Mutations in a nanobody designed against a Pacificimonas DUF2141 protein

The starting design was a 112-residue nanobody that lay against a DUF2141 domain-containing protein from Pacificimonas, using its framework, CDR2 and CDR3. All structures and binding effects described here were inferred by computation, not observed.

Target sequence: MGLAPAPGPNPAPPRPSDLADATLHLTVEGLRAPRGTLRLCVWDSAEGFPECKPGVNARRIAVKAADETVELDIESLHSGSYGISIIHDENDNRRLDKALFGLPTEGVGFSNDASAPFGPPSFRRVRFDVAGDTAQTIRLKYYL

Starting nanobody: EVQLVESGGGLVQAGGSLRLSCVASGILVSLNQMAWYRQPPGNERDWVATIIKESTYYADSVKGRFTVSRDNAKNTLYLQMNSLEPEDTATYYCWDNRAFIWGQGTLVTVSS

Here is the predicted structure of the unmutated complex.
Amino acid sequence: MGLAPAPGPNPAPPRPSDLADATLHLTVEGLRAPRGTLRLCVWDSAEGFPECKPGVNARRIAVKAADETVELDIESLHSGSYGISIIHDENDNRRLDKALFGLPTEGVGFSNDASAPFGPPSFRRVRFDVAGDTAQTIRLKYYL
Amino acid sequence: EVQLVESGGGLVQAGGSLRLSCVASGILVSLNQMAWYRQPPGNERDWVATIIKESTYYADSVKGRFTVSRDNAKNTLYLQMNSLEPEDTATYYCWDNRAFIWGQGTLVTVSS
């Protein structure tokens, strides 16, 4: 598109949905222990939510669980609707042979601090809008 | 590896019944909180039923028509669906809250 600059003081700014320049400032609170890894998925749709496994159509992020509160920036987001799921994997070196009796999910958290008593919350309840810099605070819950 | 495999879906007329199965491997269904969810066409997954130990819990839309149960010897979770209505049309998914995984889903279509 070969548009010349319009006469006037300023050219139109780029539309927010065309740029991946938003940053989400995320605070994760309530870590039971400062060890292991936080494994996050940033979802732009409900597909597969909240199972954050390799190959999902979501941005997967792993950070060290270094403190009772972990702060991180999730950069290069388009404007749009997102959801966040977090698992606190307290023991990165757990053996797979314990999986025969069920893997413990240590801590779990969702955007908008969503929860549901009988399973994961719906994507509708975790969904939030990003339009420029945005913040979310998520408190982990531990069930075991 | 932990897997959940659903089966028993199909086409059924309104008022009919189906029993869905979710066979688990790599975990014991007797130890875990497990649930059924469903995803109607063009919609998000919605909670249907949960079993925790011996207690069962149901969404209002299915109470009295659906029953969740498990057979520990077969390591299988069931969903008995009676008095089916066209709005029950969906892909039904098994969820294990401890392993934090979905099954692949089984399609139920209820026609009038």
């Amino acid at each position: 598109m070969g548009l010349a600059p319009a006469p006037g003081p300023n050219p139109a700014p780029p539309r927010p949905s065309d740029l991946a320049d938003a940053t989400l400032h995320l605070t994760v609170e309530g870590l039971r222990a400062p060890r292991g890894t936080l494994r996050l998925c940033v979802w732009d749709s409900a597909e597969g939510f909240p199972e954050c496994k390799p190959g999902v159509n979501a941005r997967r992020i792993a950070v060290k669980a270094a403190d009772e509160t972990v702060e991180l920036d999730i950069e290069s987001l388009h404007s749009g609707s997102y959801g966040i799921s977090i698992i606190h994997d307290e023991n990165d070196n757990r053996r797979l042979d314990k999986a025969l009796f069920g893997l413990p999910t240590e801590g779990v958290g969702f955007s908008n601090d969503a929860s549901a008593p009988f399973g994961p919350p719906s994507f509708r309840r975790v969904r939030f809008d990003v339009a420029g810099d945005t913040a979310q605070t998520i408190r982990l819950k531990y069930y075991l | 590896e932990v897997q959940l495999v659903e089966s028993g879906g199909g086409l059924v007329q309104a008022g009919g019944s189906l029993r869905l199965s979710c066979v688990a491997s790599g975990i014991l269904v007797s130890l875990n909180q497990m649930a059924w969810y469903r995803q109607p066409p063009g919609n998000e997954r919605d909670w249907v039923a949960t079993i925790i130990k011996e207690s069962t819990y149901y969404a209002d839309s299915v109470k009295g028509r659906f029953t969740v149960s498990r057979d520990n010897a077969k390591n299988t979770l069931y969903l008995q669906m009676n008095s089916l209505e066209p709005e029950d049309t969906a892909t039904y998914y098994c969820w294990d809250n401890r392993a934090f995984i979905w099954g692949q889903g089984t399609l139920v279509t209820v026609s009038s």

Residues are numbered sequentially along each chain. Binder W47, T50 and Y57 surrounded target loop residue F118, while binder Y37, W95 and W102 met target P120, both tryptophans also touching P50. Binder F100 reached the target's strands, and binder E44 and D46 formed salt bridges with target R124.

The first design combined I27V, A35V, I52L and R98N. Binder I27 had no stable contact, A35 and I52 grazed target F118, and R98 rested on target G102. Given these mutations, the variant was expected to fall short of the starting design. V27 met target G102, and N98 lay against target P104 and hydrogen-bonded to T105. However, binder E44 and W102 lost their packing against target F123 and P120, respectively, which may have outweighed the gains.

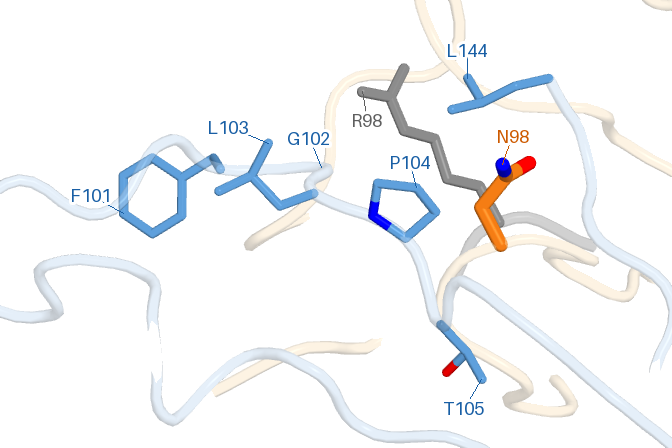
R98N near target G102, P104 and T105, with the old side chain gray, the new one orange and target residues blue. Each close-up shows one of several predicted models, with close polar atoms joined by dashes; the text goes by what most predictions agree on, which may be fewer bonds.

The next design introduced M34N at a CDR1 position with no lasting target contact. The mutation was predicted to be favorable for binding and was carried forward in the running best. N34 made no stable contact either, but the pose shifted and binder E44 lost its packing against target F123 and R124. The contacts did not explain the gain.

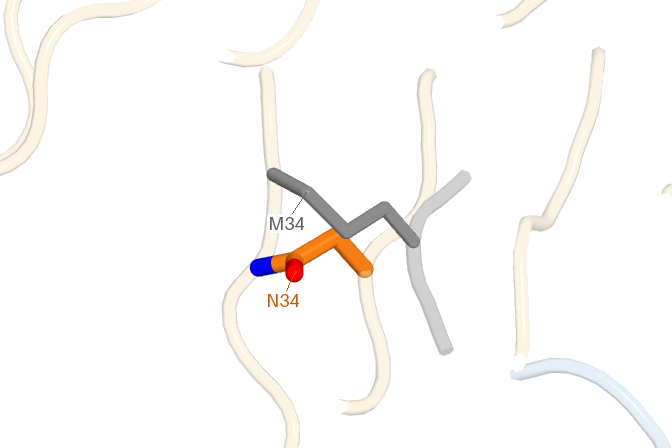
M34N, with no target residue close enough to be drawn.

W95F, R98S, A99I and F100W altered CDR3 together. W95 had touched target P50 and P120, R98 had skimmed several target residues including P104, A99 had met target L96, and F100 had nestled against target P50, I87, V108 and F110. This variant was modelled as a far weaker binder than the running best. It could not be placed reliably, and no single mutation could be blamed.

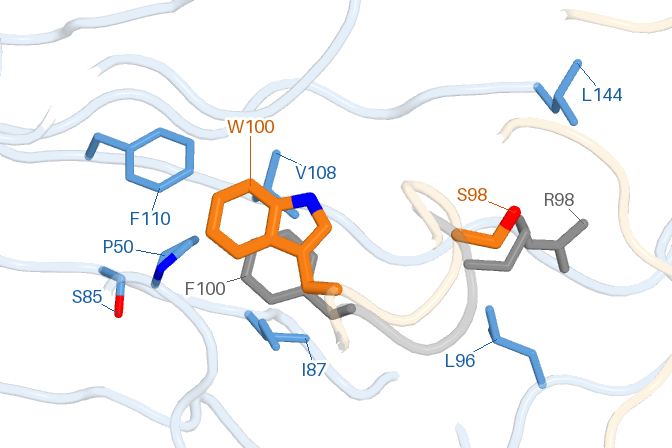
F100W and R98S laid onto the earlier pose, near target P50, I87, V108 and F110.

F100W alone enlarged the ring facing target P50, I87, V108 and F110. If it was introduced, binding was predicted to weaken greatly. The pose shifted, and W100 kept the other partners but lost target V108. The bulkier indole probably fitted this hydrophobic patch less well than a phenyl ring.

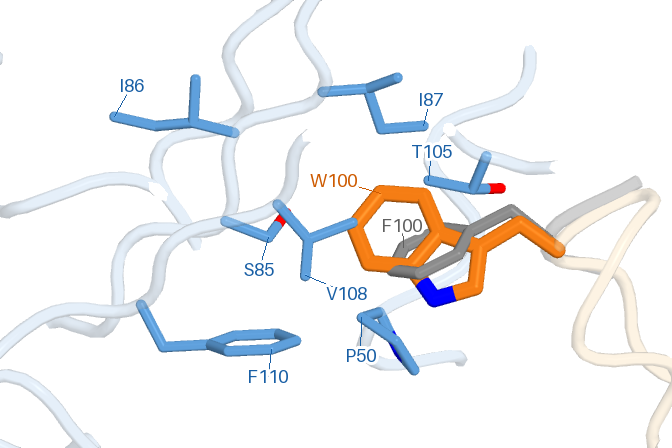
F100W near target P50, I87, V108 and F110.

N97F replaced a CDR3 asparagine that only brushed target Y143. By the model's reckoning, the variant was about as good a binder as the running best, and it was not retained. F97 lay more fully against target Y143, but this aromatic contact apparently brought no net benefit.

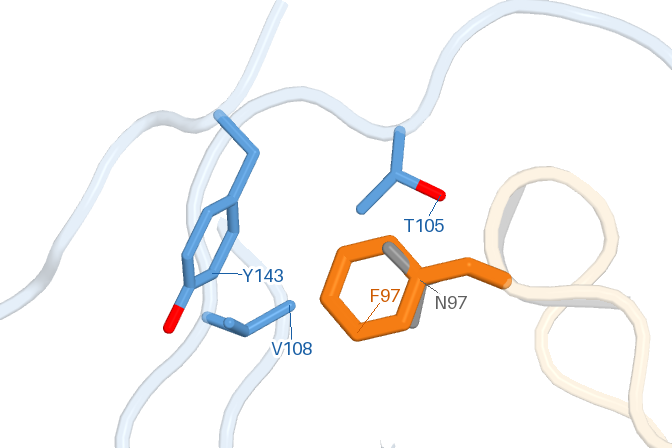
N97F near target T105, V108 and Y143.

Another design combined N32R, T50D, N97L and A99L. N32 and N97 had grazed target L144 and Y143, respectively, A99 had touched target L96, and T50 had lain against target F118 and hydrogen-bonded to its backbone. On this prediction, the mutations would make binding much weaker. No dependable pose emerged. A charged aspartate beside target F118 was one plausible cause, although it was not tested alone.

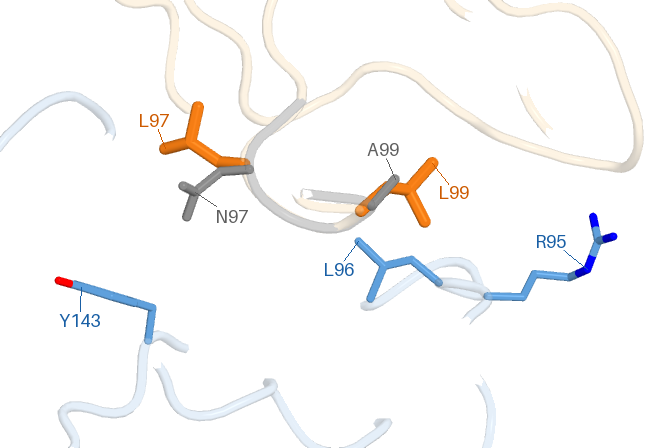
A99L and N97L laid onto the earlier pose, near target R95, L96 and Y143.

N32I, W95I, D96Y and F100L came next. Binder N32 and D96 had lightly touched target L144 and L96, respectively, while W95 covered target P50 and P120 and F100 occupied the hydrophobic patch. Given these mutations, the variant was expected to fall far short of the running best. Its placement was uncertain, possibly because aliphatic side chains could not replace the broad faces of the rings.

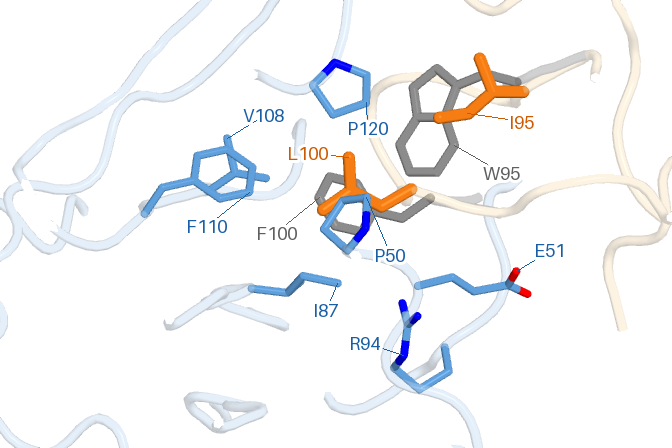
F100L and W95I laid onto the earlier pose, near target P50, I87, F110 and P120.

G26E, W95F, N97D and I101V were applied together. G26 had no stable partner, W95 lay on the target prolines, N97 brushed target Y143, and I101 rested on target E51. The set was computed to be strongly unfavorable for binding. The nanobody adopted a different pose, in which its D97 formed a salt bridge with target R15, while E26, F95 and V101 had no persistent contacts. The new charge pair seemed a poor substitute for the lost packing.

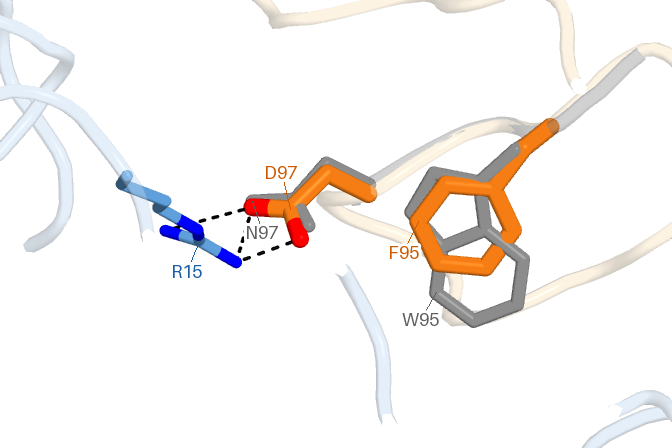
W95F and N97D near target R15, with the old binder laid onto the new pose.

Q33K, I52F, Y57F and N97F spanned all three CDRs. Q33 had grazed target Y143 and L144, I52 had brushed target F118, Y57 had rested against that same residue, and N97 had just reached target Y143. This variant was predicted to be a stronger binder and became the running best.

In the shifted pose, K33 hydrogen-bonded to the backbone of target P117 and lay against L144. F52 grazed target Y143, F57 stayed on target F118, and F97 sat among target F118, G119, Y143 and L144. Binder E44 gained a hydrogen bond to the backbone of target F123. Because N97F alone had been neutral, its wider contacts probably depended on the accompanying mutations.

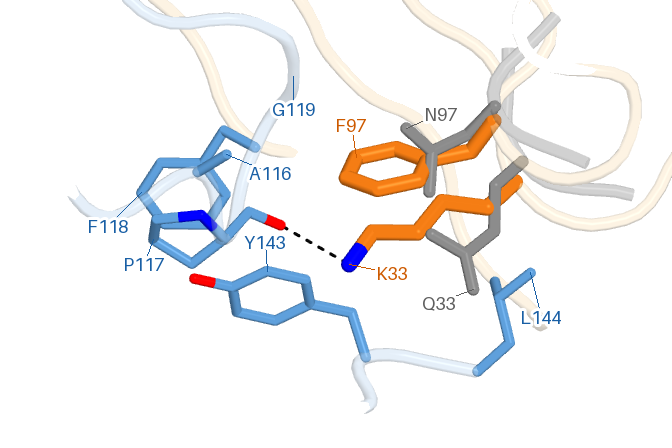
N97F and Q33K near target P117, F118, G119, Y143 and L144.

A35L, F57I, W95Y and F100L followed. A35 had skimmed target F118 and F57 had leaned on it, while W95 covered the target prolines and F100 the hydrophobic patch. If these mutations were introduced, binding was expected to weaken sharply. No reliable arrangement was found, perhaps because several aromatic contacts were disturbed at once.

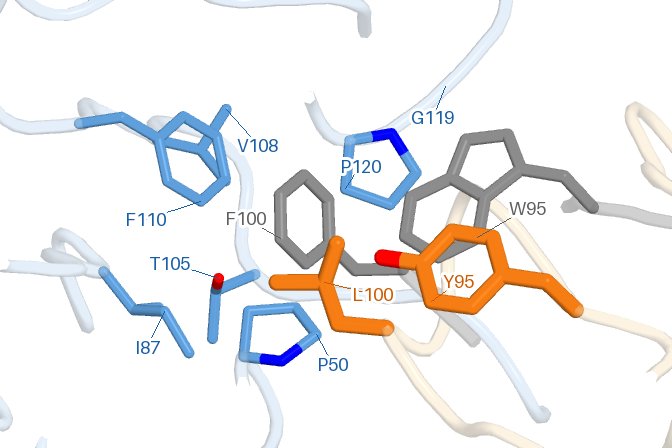
F100L and W95Y near target P50, I87, V108, F110 and P120.

F100I changed only the residue facing target P50, I87, V108 and F110. By the model's reckoning, the variant was a far weaker binder than the running best, and its pose was unresolved. Together with the tryptophan and leucine variants, this suggested that the patch suited a flat ring of phenylalanine's size.

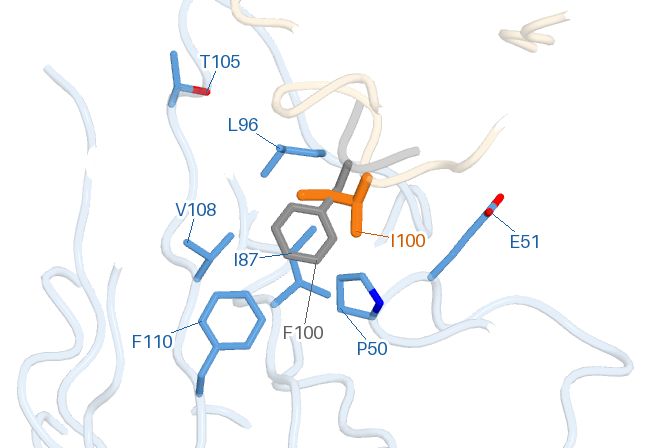
F100I near target P50, I87, V108 and F110.

F57Y restored the original tyrosine where phenylalanine lay against target F118. On this prediction, the mutation would make binding much weaker. Y57 still touched target F118, binder V2 gained contact with target F101, and binder R98 gained a backbone hydrogen bond to target T105, but binder E44 lost its bond to target F123. The reversal isolated the importance of F57 in this background. The added hydroxyl may have been hard to accommodate, although the contacts did not explain so large a loss.

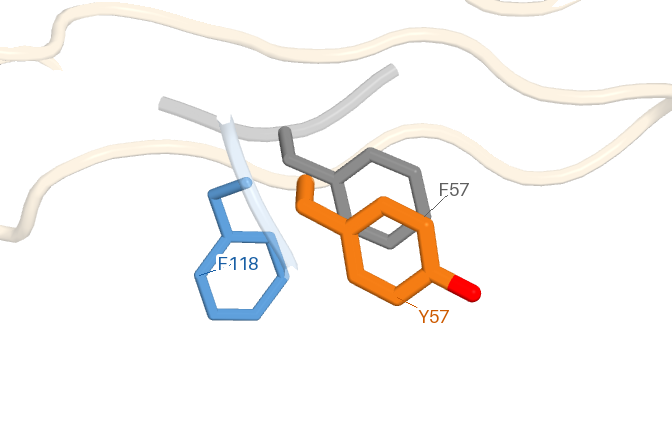
F57Y beside target F118.

A further design combined S30R, N32S, F57Y and F97Q. S30 had no stable contact, N32 grazed target L144, F57 met target F118, and F97 bridged target F118, G119, Y143 and L144. Given these mutations, the variant was expected to fall far short of the running best. It could not be positioned with confidence. F57Y might have sufficed for the loss, and a polar glutamine at position 97 may have added to it.

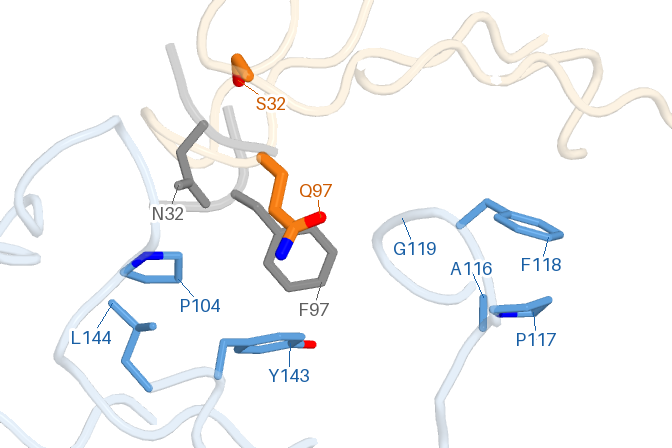
F97Q and N32S near target F118, G119, Y143 and L144.

F57V substituted a small branched side chain for the ring on target F118. It was predicted to be highly unfavorable for binding. No trustworthy pose resulted, possibly because valine was too short to preserve the packing.

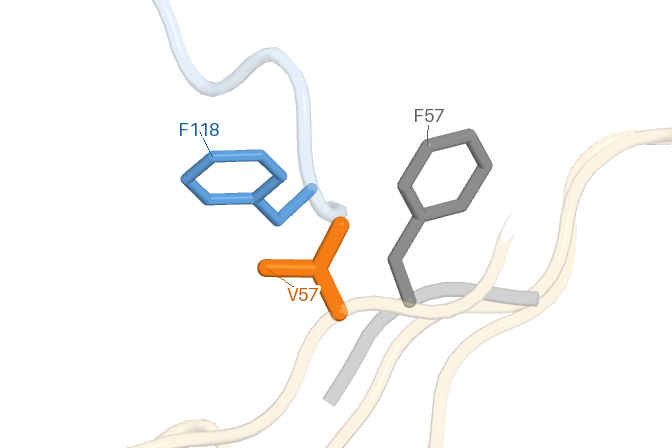
F57V beside target F118.

F57A reduced the same partner of target F118 to a methyl group. This variant was modelled as a much weaker binder than the running best. Its placement was unclear, consistent with a need for more hydrophobic surface here.

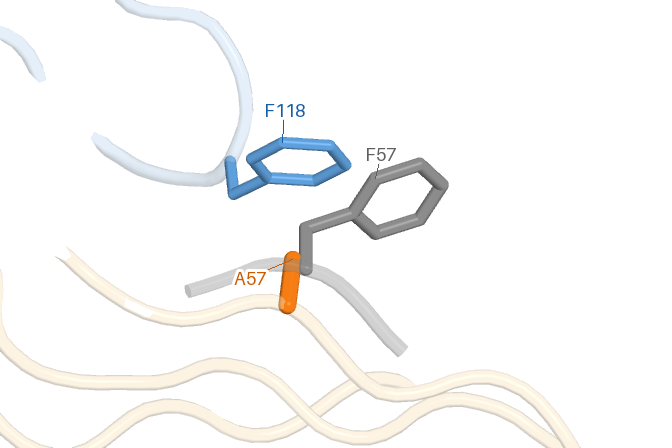
F57A beside target F118.

F57L exchanged the ring against target F118 for a sizeable aliphatic side chain. If it was introduced, binding was predicted to weaken greatly. Again, no pose could be assigned reliably. Hydrophobicity alone seemed insufficient, and the series pointed to an aromatic ring without a hydroxyl.

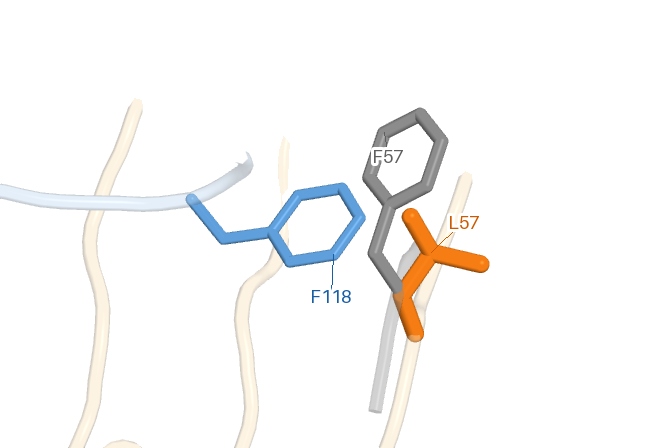
F57L beside target F118.

The best design overall carried Q33K, M34N, I52F, Y57F and N97F. It was predicted to bind far better than the starting design, with a confidently modelled interface.

Final nanobody: EVQLVESGGGLVQAGGSLRLSCVASGILVSLNKNAWYRQPPGNERDWVATIFKESTFYADSVKGRFTVSRDNAKNTLYLQMNSLEPEDTATYYCWDFRAFIWGQGTLVTVSS

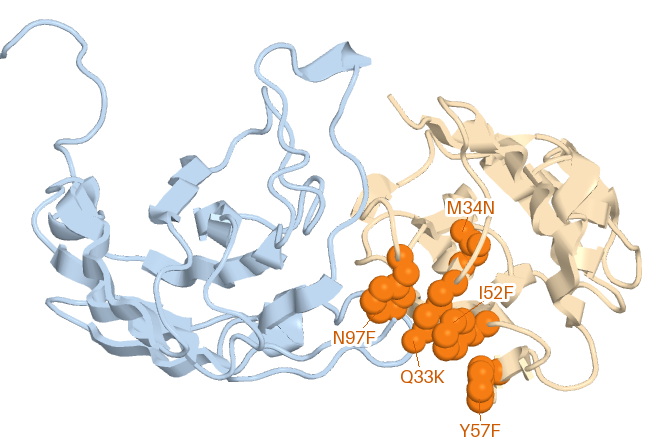
The final complex, with the target pale blue, the binder pale orange and the side chains that differ from the start as orange spheres.

The predictions favored a binder that presents closely fitted aromatic rings to this target. The clearest preferences were for phenylalanine at binder position 100, against target P50, I87, V108 and F110, and at position 57, against target F118. Binder F97 linked target F118 and G119 to Y143 and L144, alongside K33, although neither was shown to help alone. Asparagine was preferred to methionine at position 34 despite making no stable contact.

The favored interface also retained binder W95 and W102 on target P50 and P120, W47 on target F118, and I101 on target E51. Its polar contacts included hydrogen bonds from binder Y37 and T50 to the target's loop backbone, and a salt bridge from binder E44 to target R124. The predictions argued against tryptophan or aliphatic residues at position 100 and, in the final background, tyrosine or aliphatic residues at position 57. Replacing W95 or T50 also appeared risky, although that evidence came only from combined mutations.